Student: A lone tryptophan sits on a helix in the site this antibody Fv faces. The target is a halobacterial output domain-containing protein from Haladaptatus, or perhaps one domain of it.

The target sequence is: MKDHSYPPDVNIEPVFKQHYSQPPSMAVVSAMADALHQPATKIESLSNWTDPVALDSLFENTPEAISGPTVTFEYIGCRVTVSPDSLQIEPLTGDDHD

The starting design is: VH: QVQLQESGPGLVAPSQSLSITCTVSGFSLTSYNVNWVRQPPGKGLEWLGMILYYGDTRYNSALKSRLSISKDNSKSQVFLKMNSLHTDDTARYYCARPNGNELAYWGQGTTLTVSS VL: DIVLTQSPASLSASVGETVTITCRASGNILGFFAWYQQKQGKSPQLLVYSGDDLADGVPSRFSGSGSGTQYSLKINSLQPEDFGSYYCQHYWSHPSTFGGGTKLEIK

Tutor: The structures and outcomes we discuss are predictions from a structural model, plausible but untested by measurement. Numbering runs sequentially along each chain, and heavy and light always mean the antibody's chains. Each candidate is built on the working design, the best so far, and compared with it.

Student: In which direction does light Gly31 to Ala push binding?

Tutor: Nowhere; predicted binding stays put. This CDR-L1 position only grazes target Thr41, with or without the methyl group, so we keep glycine.

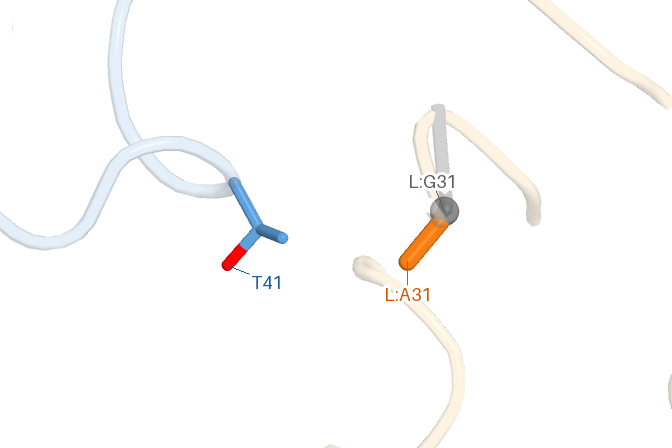
Light Gly31 to Ala beside target Thr41, with the old side chain gray, the new one orange and the target blue. In every panel, a dashed line is a polar contact in that particular model; the discussion ignores those that don't recur across predictions.

Student: Can you tell me whether heavy Asn101 to Pro damages the interface?

Tutor: Yes, predicted binding suffers badly. In CDR-H3, the asparagine hydrogen-bonds to the backbone of target Ile43 and Ser45 and rests against Glu44 and Ser45. Proline lacks that amide and restricts the loop, either of which may matter, but this candidate has no reliable modelled placement. Asparagine stays.

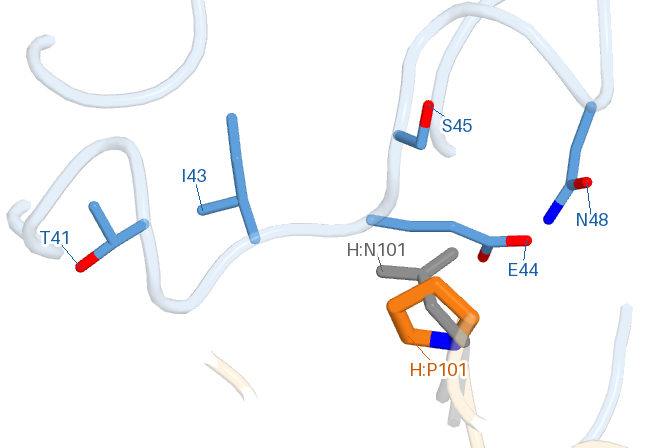
Heavy Asn101 to Pro, with target Ile43, Glu44 and Ser45.

Student: If we change light Asp56 to Val, do we lose affinity?

Tutor: No, predicted affinity is kept. This CDR-L2 position gives up its hydrogen bond and packing with target Met1, and light Leu46 and Tyr49 lose touch with Met1 too. That terminal residue seems to contribute little. With no gain, we keep aspartate.

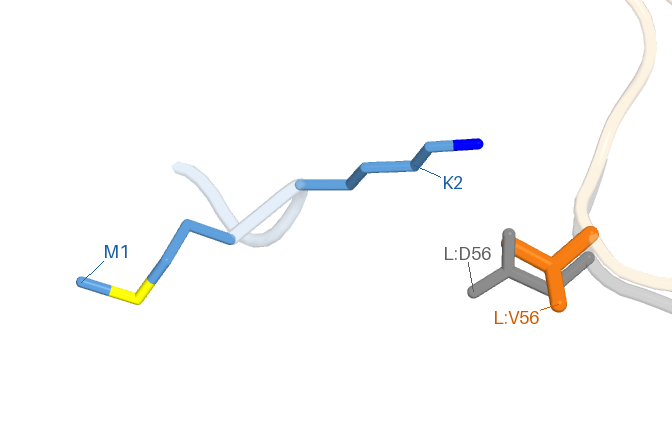
Light Asp56 to Val, with target Met1 and Lys2.

Student: Which way does light Asn28 to Met move binding?

Tutor: It is expected to stay about level. Both side chains lie against target Met26 from CDR-L1, and the greasier one finds no new partner. The working design is unchanged.

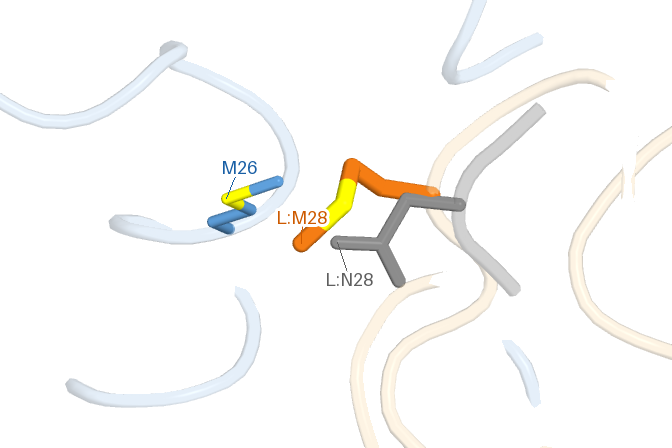
Light Asn28 to Met beside target Met26.

Student: Does heavy Tyr54 to Arg, with light Ser93 to Ala, harm the interface?

Tutor: No, the pair is predicted to benefit binding. In CDR-H2, arginine still lies against target Trp49, that lone tryptophan, and adds a hydrogen bond to the backbone of target Asn48. In CDR-L3, alanine loosens the contact with target Pro52, while heavy Tyr53 leaves target Pro7. The new bond may explain the gain, though neither mutation is tested alone. Both enter the working design.

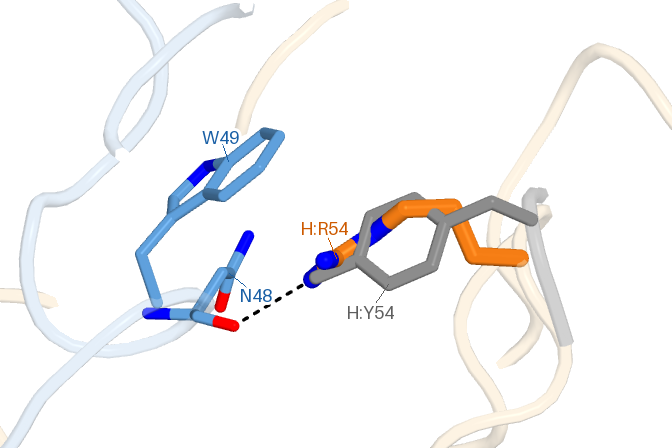
Heavy Tyr54 to Arg, with target Asn48 and Trp49.

Student: If we change light Trp92 to Tyr, do we lose affinity?

Tutor: Yes, modelled affinity falls. This CDR-L3 tryptophan spans target Ser25, Val29 and Pro52. Tyrosine keeps the backbone bonds to target Ser45 and Ser47, touches Pro52 and hydrogen-bonds to Ser25, but loses Val29. The broader ring probably covers this nonpolar patch better, so tryptophan stays.

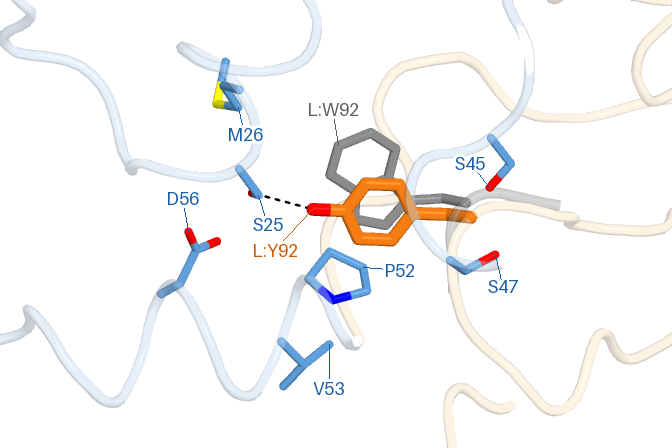
Light Trp92 to Tyr, with target Ser25, Ser45, Ser47 and Pro52.

Student: Where do light Phe32 to Ile and light Tyr91 to Arg together push binding?

Tutor: Sharply downward, in the prediction. Phenylalanine in CDR-L1 touches target Val29, Ala40, Thr41 and Ser45; isoleucine reaches only Thr41. Arginine in CDR-L3 adds a backbone bond to target Ser47, but light Trp92 and His94 lose hydrogen bonds. Losing the ring's packing is a plausible cause, though the effects cannot be separated. We take neither.

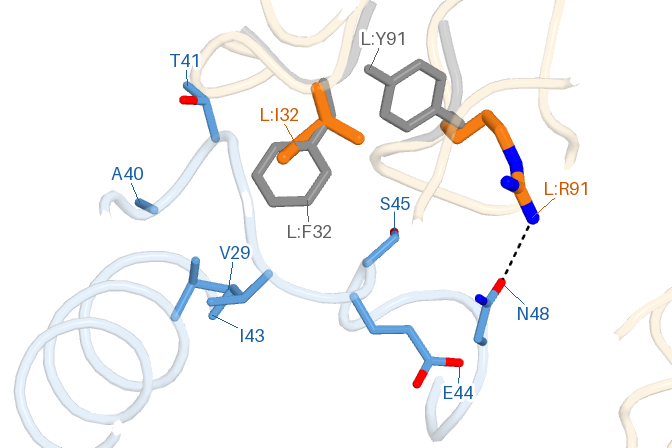
Light Phe32 to Ile and Tyr91 to Arg, with target Val29, Ala40, Thr41 and Ser45.

Student: Would light Leu30 to Ile plus light Ser50 to Thr damage the interface?

Tutor: Yes, binding is expected to suffer. Isoleucine in CDR-L1 still meets target Met26. Threonine in CDR-L2 stays against target Thr41 but loses serine's hydrogen bond to that backbone and its contact with target Lys42. The extra methyl may misalign the hydroxyl, though isoleucine could contribute too. Both are dropped.

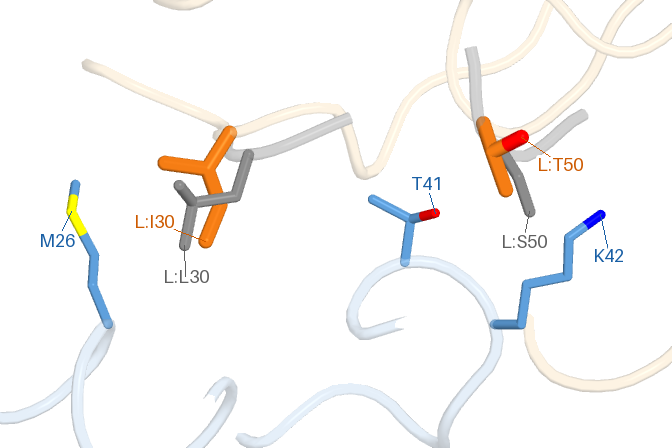
Light Ser50 to Thr and Leu30 to Ile, with target Met26, Thr41 and Lys42.

Student: Do we lose affinity with heavy Arg58 to Tyr and light Trp92 to Ser?

Tutor: Yes, predicted affinity falls steeply. The pair removes a CDR-H2 arginine that hydrogen-bonds to the backbone of target Asn48, along with the ring covering target Val29 and Pro52. Either loss could matter, and the modelled complex is too uncertain to describe new contacts. We keep neither mutation.

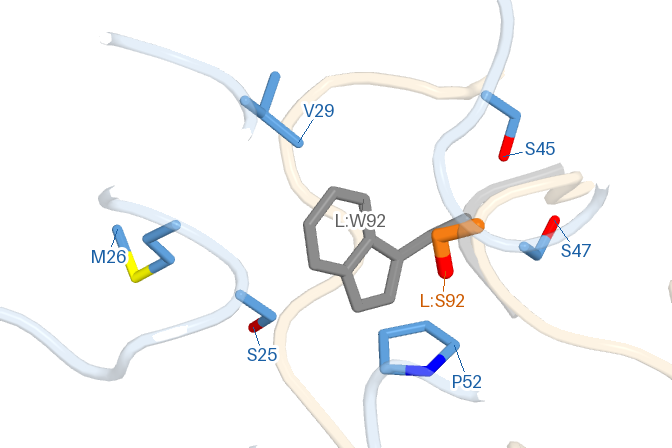
Light Trp92 to Ser, with target Ser25, Val29 and Pro52.

Student: In which direction do heavy Asn99 to Thr and light Phe32 to Trp push binding?

Tutor: Far downward, by prediction. Threonine in CDR-H3 loses asparagine's bond to the backbone of target Lys2. Tryptophan gains contact with target Glu44 and a bond to the Ala40 backbone, while light Trp92 loses its bond to target Ser45. The bigger ring may crowd its neighbours, but the contacts do not clearly explain so large a drop. Neither is kept.

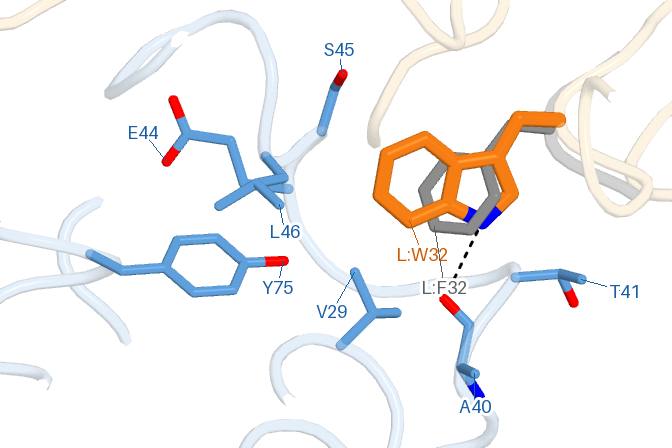
Light Phe32 to Trp, with target Val29, Ala40, Glu44 and Ser45.

Student: Is the interface damaged by heavy Leu52 to Ile with heavy Asn99 to Arg?

Tutor: No, computed binding holds. Isoleucine in CDR-H2 preserves the packing against target Asn48. Arginine trades bonds to the backbone of target Lys2 and His4 for contact with Met1, suggesting that this end of the target tolerates different partners. The working design stays as it is.

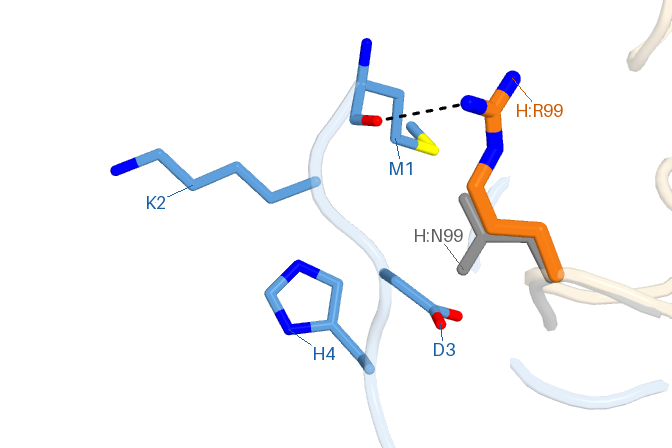
Heavy Asn99 to Arg, with target Met1, Lys2, Asp3 and His4.

Student: Does heavy Ser31 to Phe, with light Leu30 to Trp, cost affinity?

Tutor: No, expected affinity is about the same. The CDR-H1 position bonds to target Tyr6 backbone to backbone, which phenylalanine also manages. Tryptophan touches target Pro23 as well as Met26, and light Trp92 reaches Met26, but light His94 loses a bond to target Ser47. These changes may cancel, and neither mutation is adopted.

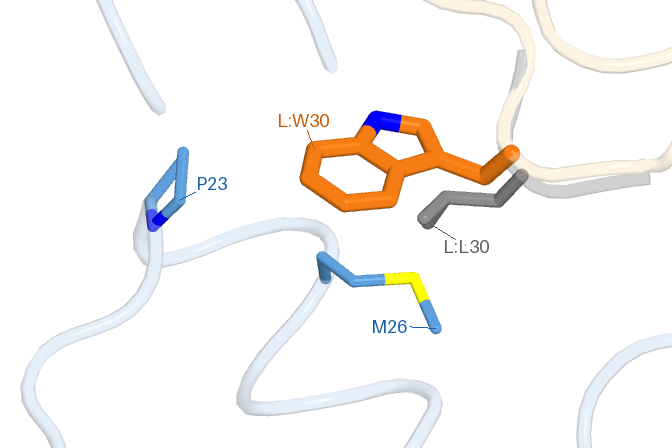
Light Leu30 to Trp, with target Pro23 and Met26.

Student: Which way does light Leu30 to Met push binding?

Tutor: Upward, according to the prediction. Like leucine, methionine lies against target Met26, and light Trp92 now touches that residue too. That extra contact also appears with tryptophan at light position 30, so it cannot be the whole explanation. A flexible, unbranched chain may simply fit better. Methionine joins the working design.

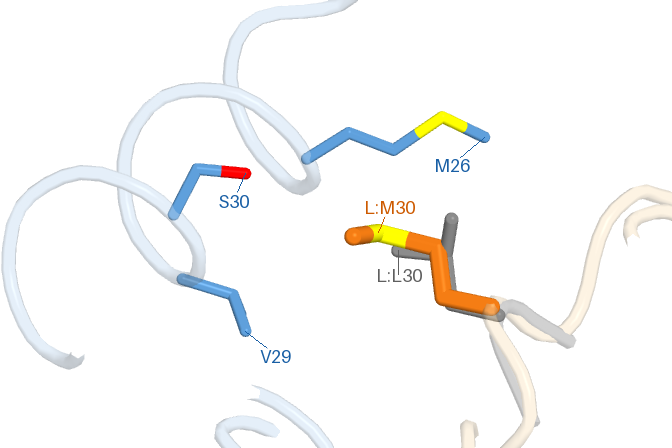
Light Leu30 to Met, with target Met26, Val29 and Ser30.

Student: Can you say whether heavy Asn99 to Asp harms the interface?

Tutor: Binding is predicted to hold. Aspartate hydrogen-bonds to target His4, but loses the Lys2 bond and brings a negative charge near target Asp3. Light-chain contacts with target Met1 also vanish. This region again seems forgiving, but without a gain we keep asparagine.

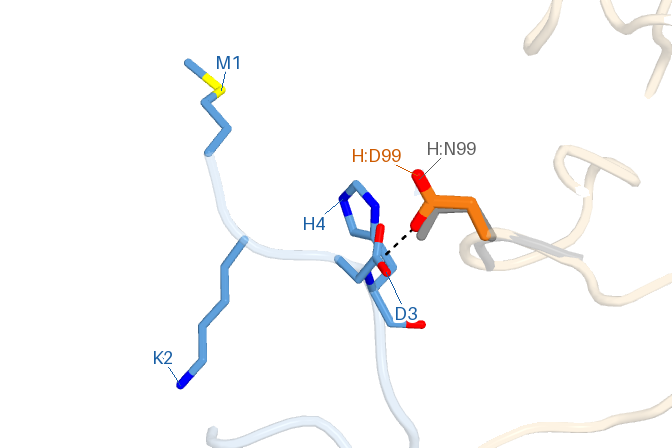
Heavy Asn99 to Asp, with target Lys2, Asp3 and His4.

Student: If we make heavy Glu102 to Asp and light Ser50 to Thr, do we lose affinity?

Tutor: Yes, computed affinity falls. Either acid in CDR-H3 only brushes target Met1. Threonine touches target Thr41 and Lys42 but again lacks the bond to the Thr41 backbone, and heavy Arg58 loses its bond to target Ser47. The repetition casts suspicion on threonine without isolating it. Both are set aside.

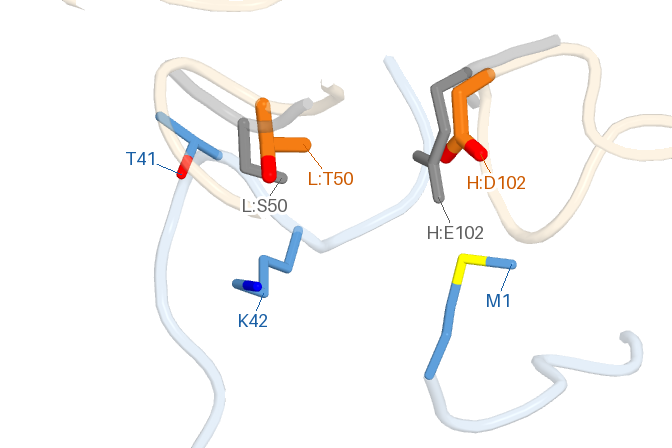
Light Ser50 to Thr and heavy Glu102 to Asp, with target Met1, Thr41 and Lys42.

Student: In which direction do heavy Tyr32 to Lys and light Phe32 to Tyr move binding?

Tutor: Upward, as modelled. In CDR-H1, lysine replaces tyrosine's packing and hydrogen bond at target Asp3 with a salt bridge, and bonds to the His4 backbone. The new light tyrosine keeps phenylalanine's packing and adds bonds to the backbone of target Ala40 and Ile43, presumably through its hydroxyl. Either mutation may drive the gain, which comes despite heavy Ser31 losing its bond to target Tyr6. Both are carried forward.

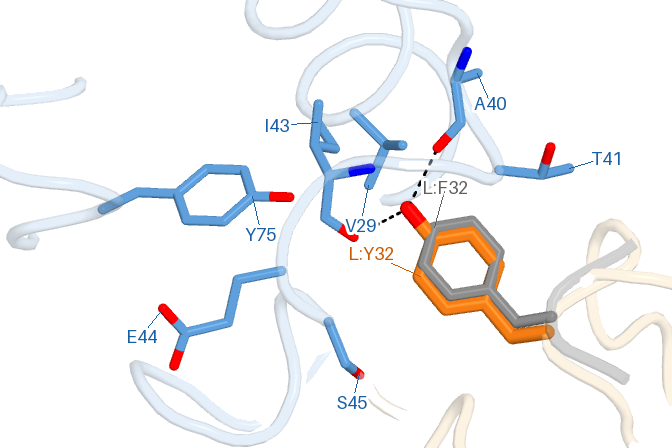
Light Phe32 to Tyr, with target Val29, Ala40, Thr41 and Ile43.

Student: Does heavy Asn101 to Thr, with light Tyr49 to Thr, damage the interface?

Tutor: Yes, predicted binding suffers greatly. The heavy threonine touches target Glu44 but loses the bonds to the Ile43 and Ser45 backbone, and heavy Arg58 loses its bond to target Ser47. The light framework position only skims target Lys42 either way, so the missing amide is the likelier cause. We adopt neither.

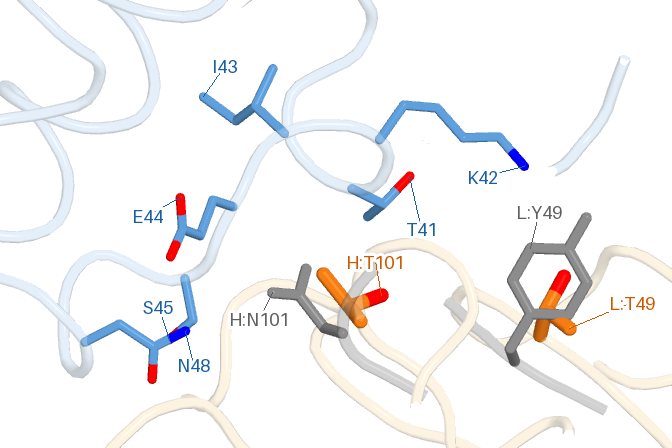
Heavy Asn101 to Thr and light Tyr49 to Thr, with target Lys42, Ile43, Glu44 and Ser45.

Student: Do we give up affinity with heavy Gly100 to Ala and heavy Asn101 to Thr?

Tutor: Yes, expected affinity drops a long way. Alanine in CDR-H3 makes only glancing contact with target His4 and Asn48. Threonine rests on target Ser45, again without asparagine's backbone bonds, probably because it lacks the amide's reach. Replacing glycine may also strain the loop. Neither is kept.

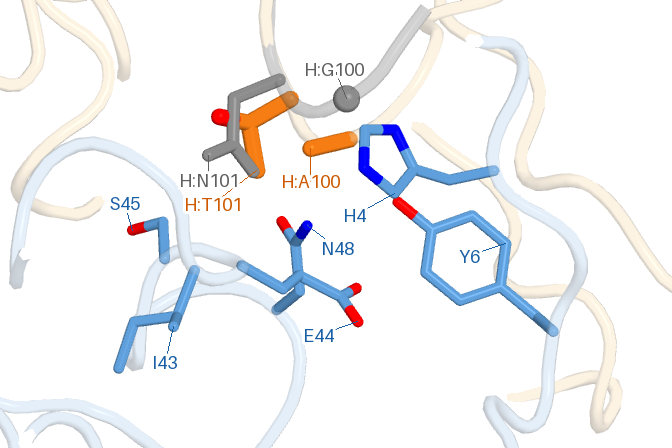
Heavy Asn101 to Thr and Gly100 to Ala, with target His4, Ile43, Ser45 and Asn48.

Student: Which design comes out best overall?

Tutor: The one carrying heavy Tyr32 to Lys and Tyr54 to Arg, with light Leu30 to Met, Phe32 to Tyr and Ser93 to Ala. It is predicted to bind far better than the start, with a confidently modelled interface.

Its sequence is: VH: QVQLQESGPGLVAPSQSLSITCTVSGFSLTSKNVNWVRQPPGKGLEWLGMILYRGDTRYNSALKSRLSISKDNSKSQVFLKMNSLHTDDTARYYCARPNGNELAYWGQGTTLTVSS VL: DIVLTQSPASLSASVGETVTITCRASGNIMGYFAWYQQKQGKSPQLLVYSGDDLADGVPSRFSGSGSGTQYSLKINSLQPEDFGSYYCQHYWAHPSTFGGGTKLEIK

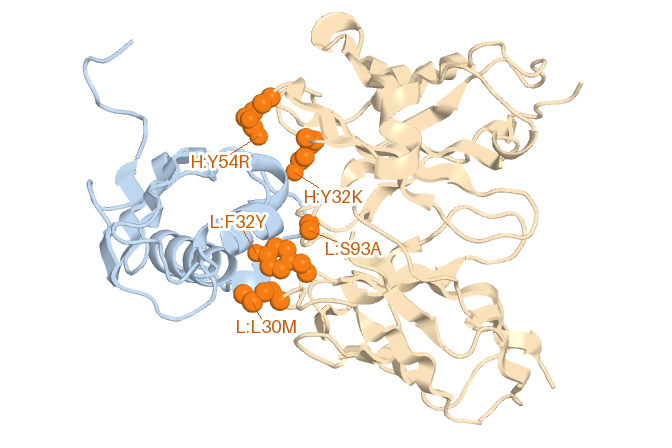
The whole final complex, with the target pale blue, the binder pale orange and side chains that differ from the start as orange spheres.

Student: What does this target want from a binder?

Tutor: The predictions favor hydrogen bonds to the target backbone from Ala40 to Asn48, supplied by asparagine at heavy 101, tyrosine at light 32, serine at light 50 and arginines at heavy 54 and 58. Over target Met26, Val29 and Pro52, they favor nonpolar cover from a broad tryptophan at light 92 and a flexible methionine at light 30. Opposite charges complete the modelled interface, with heavy Lys32 and Arg97 facing target Asp3, and light Asp53 facing target Lys42.

They argue against replacing heavy Asn101 or shrinking light Trp92. On evidence from paired mutations only, they also disfavor threonine at light 50 and isoleucine or tryptophan at light 32. Heavy 99 appears to tolerate either charge, and contacts with target Met1 seem to offer little.